# Nanobody edits against a *Calycomorphotria hydatis* plasmid stabilization system protein

The binder, a nanobody, covered a mixed surface of strand and helix on the plasmid stabilization system protein of *Calycomorphotria hydatis*. All structures and binding effects described here were computed, and none was measured in the laboratory.

Target: MSMYRIRVMPKARRQIEQITQWYHEQASSDVAETWYSGLVDSLDALTERPDRFDLAREDDAVPFELRAMLYGSGKKRNYRVLYTIQDTEVVVLAVRHVARRDLTIDDLQDA

Starting binder: QVQLQESGGGLVQPGGSLRLSCAASGTSFRLKNLGWYRQAPGKERELVASIFASRGAMYAESVEGRFTISRDNVKNTLYLQMNSLKPEDTAMYYCRDMRSKSWGQGTQVTVSS

Co-folded model of the target and the binder:
């Protein structure tokens, strides 16, 4: 049993839903489901040694350790999962395509 | 063979509550990521809530704050507590391991006045 649990913040959850819907619309329900379930598996696996991924390039812009994991359901890992480790939680702050601009502290704050 | 049995559905008035259960045999839920899905007439099946093996949950925006997913690994059972039910929640509800391609019979939830 992992000592950590996953906490997906509201902004990250909305981003996951938006990406999943995009795949549903642009490809198929099966592709969307594969992407979503693979992401869920990758987030769950992150609780095993969550400090194994490097600090994000935006780490200097926030007052906490910001880490990034690359994810993709196919050959390309074209999404960044931005997260931090707080006590016994892996806190997922954002899920974004790798081609998007650098994050700011405002992008990582929930509404 | 893995078998899933959903139960707890029924007819309820708007604003009411139901608790769905999903019992599994032939597999253990303990280390699995699990989900509740629903399918309304004429619509595609959609994910409603997911729960991580490492604890934690995500919800579709349409049910956030009203539904709660939980599991009991000793009883090998997944639950969905549904509060403040609306007519748009009317659907056949299904549970499963998120990697599975197999579906159970489902349990019908009907919200109408």
């Amino acid at each position: 049993m992992s000592m950590y649990r996953i906490r997906v913040m509201p902004k990250a959850r909305r981003q996951i839903e938006q990406i999943t819907q995009w795949y549903h619309e642009q490809a198929s329900s099966d592709v969307a489901e594969t992407w979503y379930s693979g992401l869920v598996d990758s987030l769950d696996a992150l609780t095993e040694r969550p400090d194994r991924f490097d600090l994000a390039r935006e780490d200097d812009a926030v007052p906490f350790e910001l880490r990034a994991m690359l994810y993709g359901s196919g050959k390309k890992r074209n999404y960044r999962v931005l997260y931090t480790i707080q006590d016994t939680e892996v806190v997922v702050l954002a899920v974004r395509h790798v081609a998007r601009r650098d994050l700011t502290i405002d992008d990582l704050q929930d509404a | 063979q893995v078998q899933l049995q959903e139960s707890g559905g029924g007819l309820v008035q708007p604003g009411g509550s139901l608790r769905l259960s999903c019992a599994a045999s032939g597999t253990s839920f303990r280390l699995k990521n699990l989900g509740w899905y629903r399918q309304a007439p004429g619509k595609e099946r959609e994910l409603v809530a997911s729960i991580f093996a490492s604890r934690g949950a995500m919800y579709a925006e349409s049910v956030e704050g009203r539904f709660t997913i939980s599991r009991d690994n000793v009883k090998n059972t997944l639950y969905l507590q549904m509060n403040s039910l609306k007519p748009e929640d009317t659907a056949m509800y299904y549970c499963r391991d998120m990697r599975s391609k197999s579906w159970g019979q489902g349990t019908q939830v009907t919200v109408s006045s």

Numbering runs sequentially along each chain, without an antibody scheme. The covered target surface comprised strand residues I6 and V8, helical residues Y36, V40 and L43, and the nearby acids E33, D41 and D44. Each step edited the running best, initially the starting binder, and was compared with it.

## Step 1: N33H, R55G, M98L

Given N33H, R55G and M98L, predicted binding dropped. In CDR1, H33 kept the asparagine's hydrogen bond to target D41 and added one to D44. In CDR2, G55 traded the arginine's backbone bond with target I6 for one with R5. In CDR3, L98 retained the methionine's contact with target V40 but not Y36. Binder S54 also lost target T47. The losses may have outweighed the gains, but no edit could be singled out.

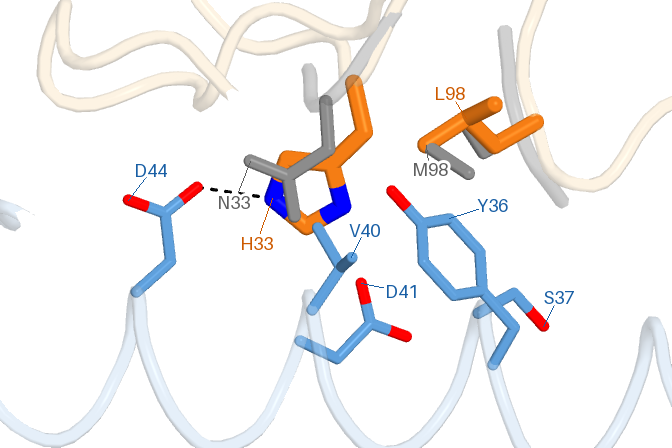
N33H and M98L near target Y36, V40, D41 and D44, with old side chains gray, new ones orange and target residues blue. Only one of the repeated predictions is pictured each time, with dashes for its possible hydrogen bonds; the text counts only contacts that most of the models share.

## Step 2: S54K

S54K was predicted to be detrimental to binding. The CDR2 lysine replaced serine's side-chain hydrogen bond to target D44 with a salt bridge and reached M3. However, binder N33 lost its packing against target D44, and binder F52 lost V8. The charge pair apparently did not repay this disturbance of its neighbours.

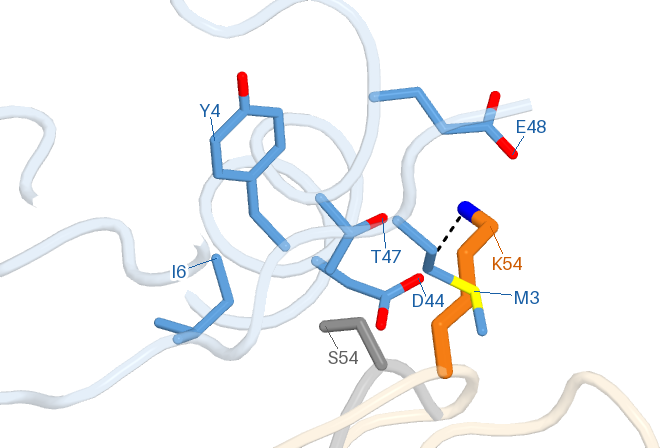
S54K with target M3, I6, D44 and T47.

## Step 3: F52D

In a word, the prediction for F52D was worse, and by a wide margin. The CDR2 phenylalanine had lain against target I6, V8, V40, L43 and D44, bridging strand and helix. The variant could not be placed reliably. Aspartate probably suited the site poorly, bringing a negative charge to a hydrophobic patch beside an acid.

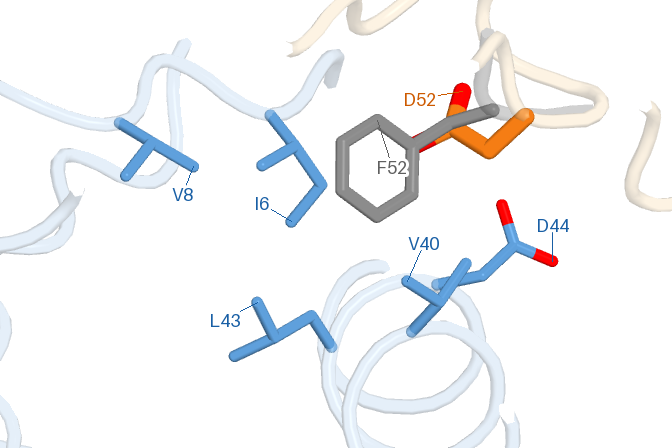
F52D, overlaid on the earlier pose, with target I6, V8, V40, L43 and D44.

## Step 4: F52R, R55W, M98Y

The F52R, R55W, M98Y variant was dropped, with far weaker predicted binding and no dependable pose. Arginine put a charge in place of the ring at 52, while bulky aromatics replaced binder R55, beside the target strand, and M98, against target Y36 and V40. Losing the ring was a plausible cause, though not an isolated one.

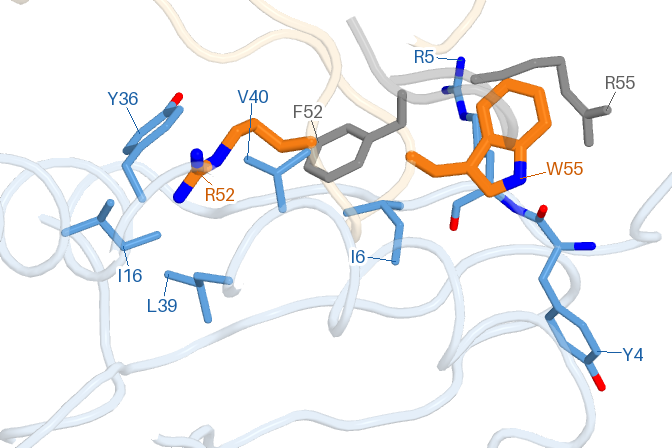
R55W and F52R, overlaid on the earlier pose, with target R5, I6, Y36 and V40.

## Step 5: S50A, G56M, R96Y

Carrying S50A, G56M and R96Y, the binder formed a modelled interaction far weaker than that of the running best. Its placement was uncertain. Alanine could not make the serine's hydrogen bond to target Y36, nor tyrosine the arginine's salt bridge to target E33. Methionine added bulk where glycine had grazed target I6. Any of these could have contributed.

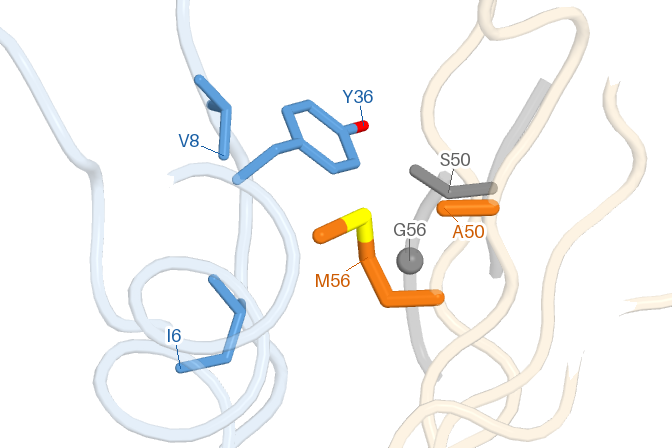
G56M and S50A with target I6, V8 and Y36.

## Step 6: F52L

Of the running best and the F52L variant, the better predicted binder was the running best, by far. No convincing pose emerged, although leucine is also hydrophobic. This suggested that spanning the patch from target I6 and V8 to V40 and L43 required the reach and flat shape of the phenyl ring.

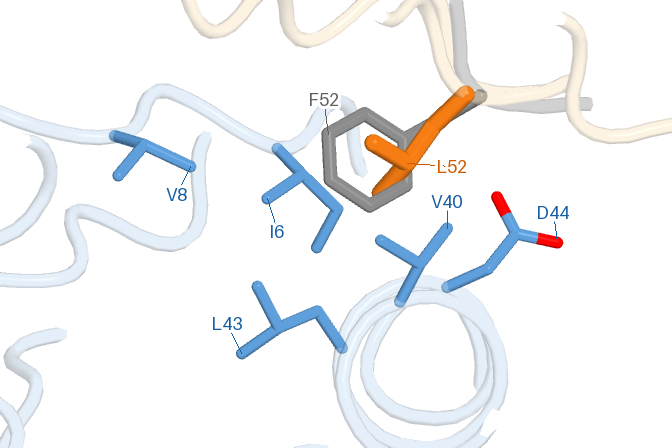
F52L with target I6, V8, V40, L43 and D44.

## Step 7: N33L, A53K, M58Y

With N33L, A53K and M58Y, predicted binding fell sharply, and the complex was poorly defined. Leucine removed the polar group that had bonded to target D41. Lysine replaced an alanine at the edge of target D44, and a rigid tyrosine replaced the flexible methionine against target V8 and Y36. Their effects could not be separated.

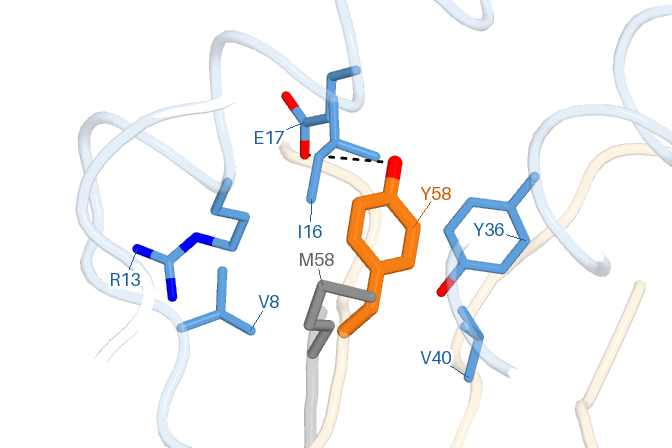
M58Y with target V8, R13, I16 and Y36.

## Step 8: M58I

M58I was predicted to benefit binding and became the running best. The CDR2 isoleucine kept the contact with target V8 and exchanged Y36 for R13. Binder S50 now rested against target Y36 as well as hydrogen bonding to it. The shorter, branched side chain may have fitted more snugly while letting its neighbour approach the tyrosine.

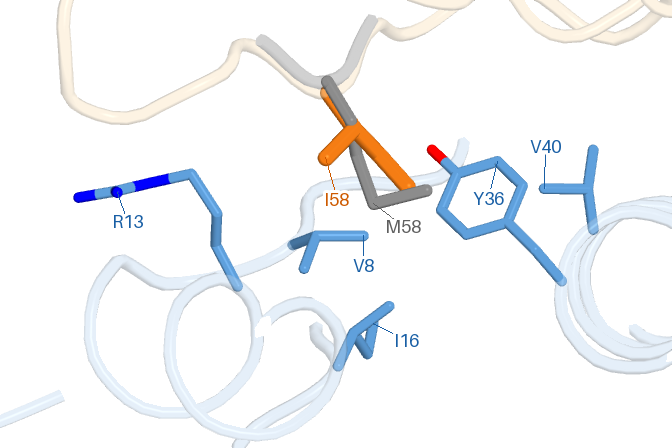
M58I with target V8, R13, I16 and Y36.

## Step 9: N33K, S50F, Y59E

The predicted verdict on N33K, S50F and Y59E was much worse, with no trustworthy pose. Lysine could in principle have paired with target D41, the asparagine's partner. However, phenylalanine may have crowded target Y36, where the small serine had bonded, and glutamate introduced a charge where tyrosine had brushed both target R13 and the acidic E17.

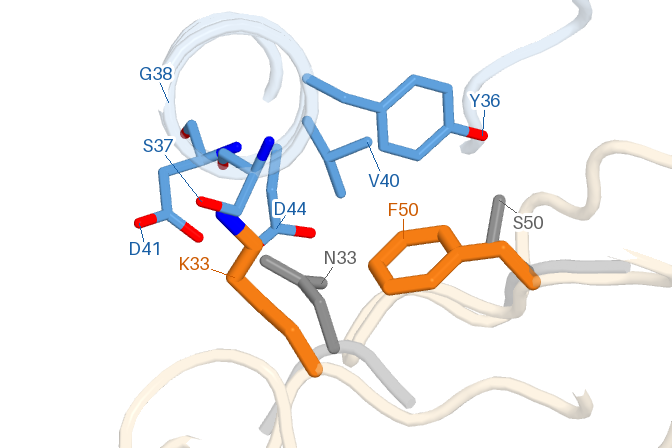
N33K and S50F, overlaid on the earlier pose, with target Y36, V40, D41 and D44.

## Step 10: S54N, Y59N, R99F

The S54N, Y59N, R99F variant was discarded, as its predicted binding was far poorer and its position unresolved. The CDR3 arginine had touched target S37 and formed a salt bridge with D41, which phenylalanine could not reproduce. That loss may have mattered, as may enlarging the serine bonded to target D44 or shortening the peripheral tyrosine.

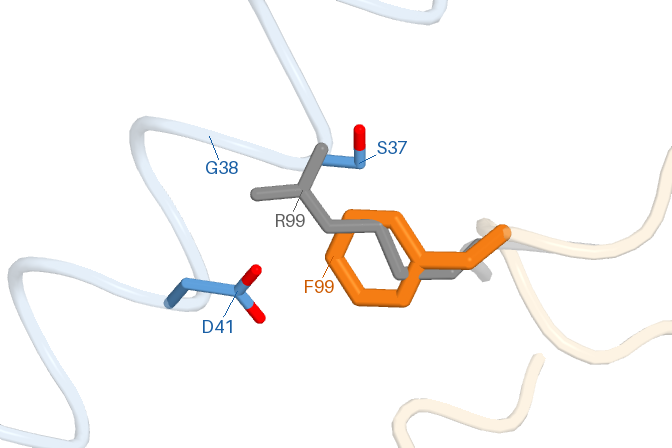
R99F, overlaid on the earlier pose, with target S37, G38 and D41.

## Step 11: N33W, S54E

With N33W and S54E, the computed interaction was much weaker than that of the running best, and no pose was credible. Both original side chains had hydrogen bonded to target acids, N33 to D41 and S54 to D44. Tryptophan may have been too large, and glutamate probably faced repulsion from D44.

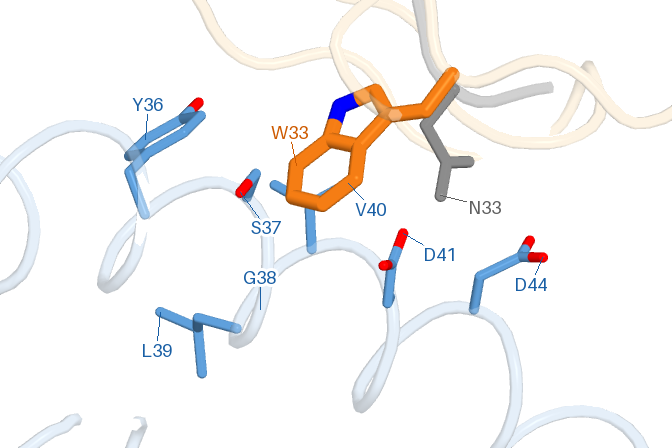
N33W, overlaid on the earlier pose, with target Y36, V40, D41 and D44.

## Step 12: R55G, M98L

Between the running best and the R55G, M98L variant, the prediction favored the variant, which was carried forward. Glycine gave up the arginine's contacts with target M1 and S2 but preserved the backbone bond to I6. Leucine covered target Y36 and V40 as methionine had. The contacts did not explain the gain. Unlike in step 1, the pair was here accompanied by binder I58 and N33.

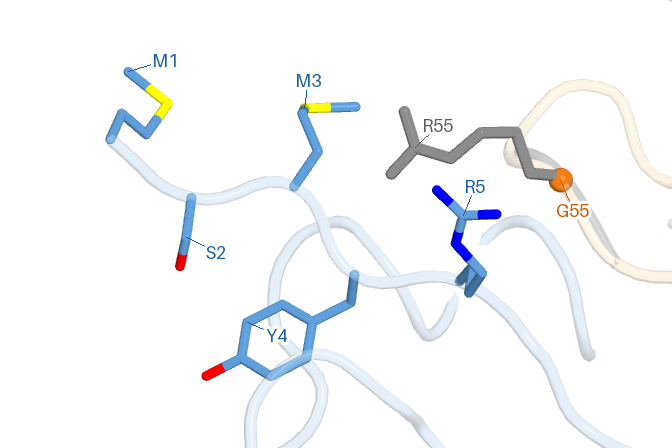
R55G with target residues M1 to R5.

## Step 13: F52W, G56H

Given F52W and G56H, predicted binding dropped steeply. Tryptophan still met target V40, L43 and D44 but lost I6 and V8. Histidine, replacing a glycine with only slight contact, lay against target I6, R7 and V8 and bonded to the I6 backbone. Meanwhile, binder G55 lost its backbone bond to I6, S54 lost target T47, and framework E44 lost target H24. The added bulk appeared to disrupt the fit along the strand.

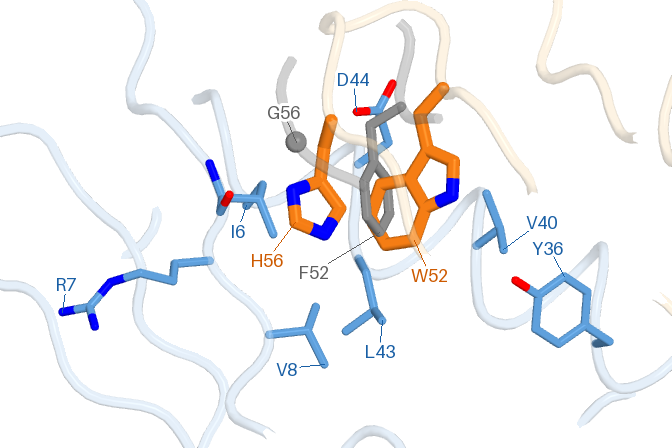
F52W and G56H with target I6, V8, V40, L43 and D44.

## Step 14: F52Q, S54N, R99Y

Together, F52Q, S54N and R99Y were predicted to be highly detrimental, leaving the binding mode unclear. Glutamine offered a polar amide to the hydrophobic patch, asparagine altered the side chain bonded to target D44, and tyrosine removed the charge paired with target D41. The result was consistent with a need for F52, without isolating it.

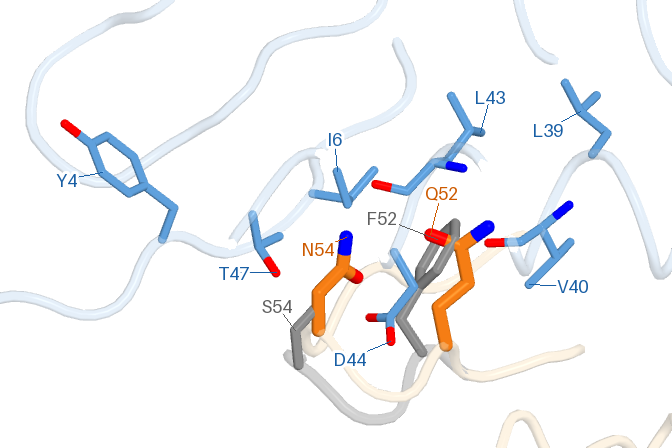
F52Q and S54N, overlaid on the earlier pose, with target I6, V40, L43 and D44.

## Step 15: F52Y, A53P, A57W

In short, F52Y, A53P and A57W were predicted to be far worse, and the binder found no reliable placement. Tyrosine added a hydroxyl to the ring in the hydrophobic patch. The alanines had only skimmed target D44 and I6, respectively, but proline may have distorted CDR2 and tryptophan may have obstructed it.

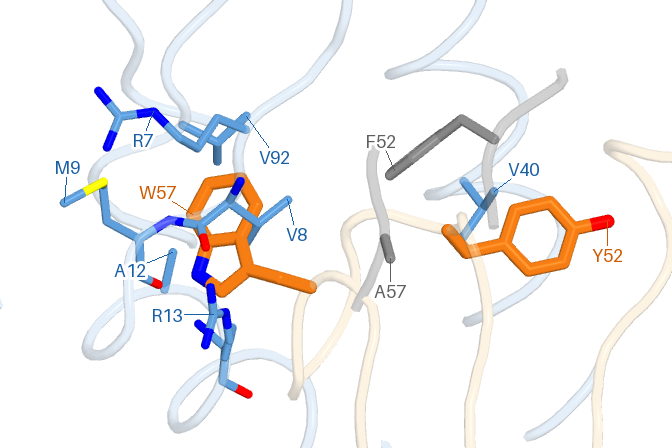
F52Y and A57W, overlaid on the earlier pose, with target R7, V8, R13 and V40.

## Step 16: N33L, G55Y

The N33L, G55Y variant was set aside, with much weaker predicted binding and a shifted pose. Leucine lost the hydrogen bond to target D41 and lay against Y36, S37 and V40. Tyrosine lost the backbone bond to target I6, instead contacting I6, V8 and D44 and bonding to the last. Binder F52 left target I6 for Y36, and framework L47 lost Y36. The tyrosine may have competed with F52 for its site.

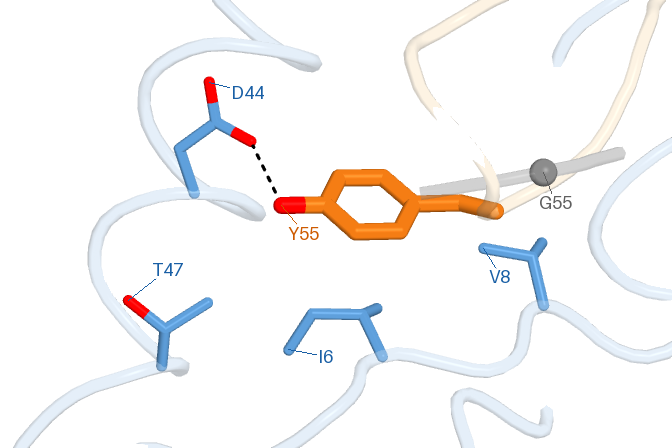
G55Y, with the old binder overlaid on the new pose, near target I6, V8, D44 and T47.

## Step 17: L31D, N33H, A57V

Carrying L31D, N33H and A57V, the binder formed a predicted interaction stronger than that of the running best, and the edits were kept. Histidine retained the hydrogen bond to target D41 and extended the packing from V40 to D41 and D44. Position 31 made no persistent contact before or after, and valine only grazed target V8 and R13, where alanine had grazed I6. Binder G55 lost its bond to target I6, S54 lost T47, and E44 lost S29. Histidine offered the most visible gain, but it was not isolated and had also featured in the weaker variant of step 1.

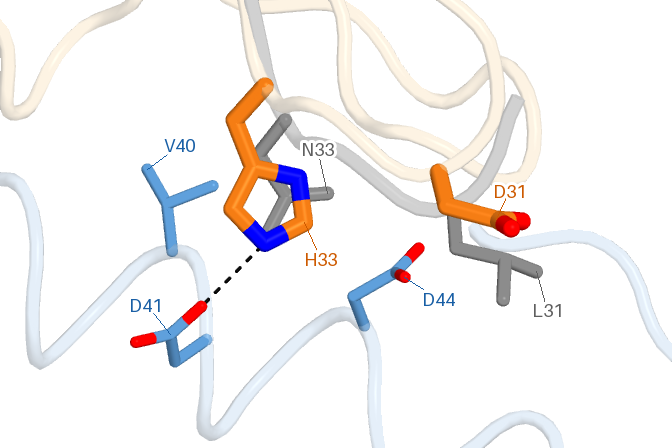
N33H and L31D with target V40, D41 and D44.

## The resulting design

The overall best carried L31D, N33H, R55G, A57V, M58I and M98L. Its interface was modelled with confidence, and its predicted binding was far better than at the start.

Final binder: QVQLQESGGGLVQPGGSLRLSCAASGTSFRDKHLGWYRQAPGKERELVASIFASGGVIYAESVEGRFTISRDNVKNTLYLQMNSLKPEDTAMYYCRDLRSKSWGQGTQVTVSS

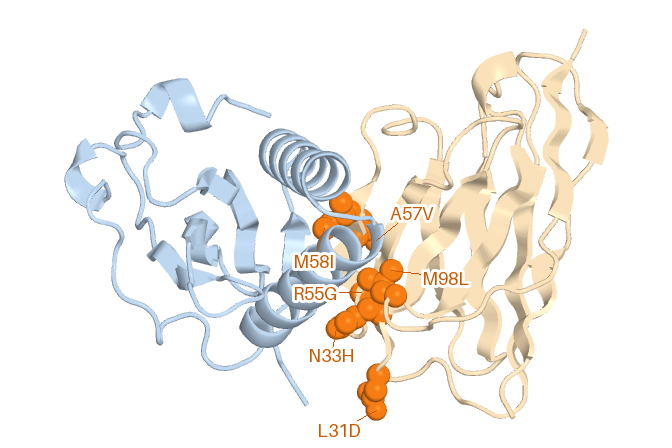
The final complex, with the target pale blue, the binder pale orange and side chains that differ from the start as orange spheres.

## What the target wanted from a binder

The predictions favored phenylalanine at binder position 52, spanning target I6, V8, V40 and L43. Every variant that replaced it fared far worse, including the lone change to leucine. Around it, they favored compact hydrophobic side chains: I58 against target V8 and R13, the only edit to help when made alone, and L47 and L98 against target Y36.

Polar partners completed the favored interface. Binder S50 bonded to target Y36, S54 to D44, and asparagine or histidine at 33 to D41. Binder R96 and R99 paired with target E33 and D41, and framework E64 with target R13. Support for most of these came only from the modelled contacts and combined edits.

The predictions argued against lysine at binder position 54 and, less directly, against bulky side chains at 50 and 55 to 57 or the removal of the CDR3 arginines. They favored modest edits that left F52 seated over new contacts gained at its expense.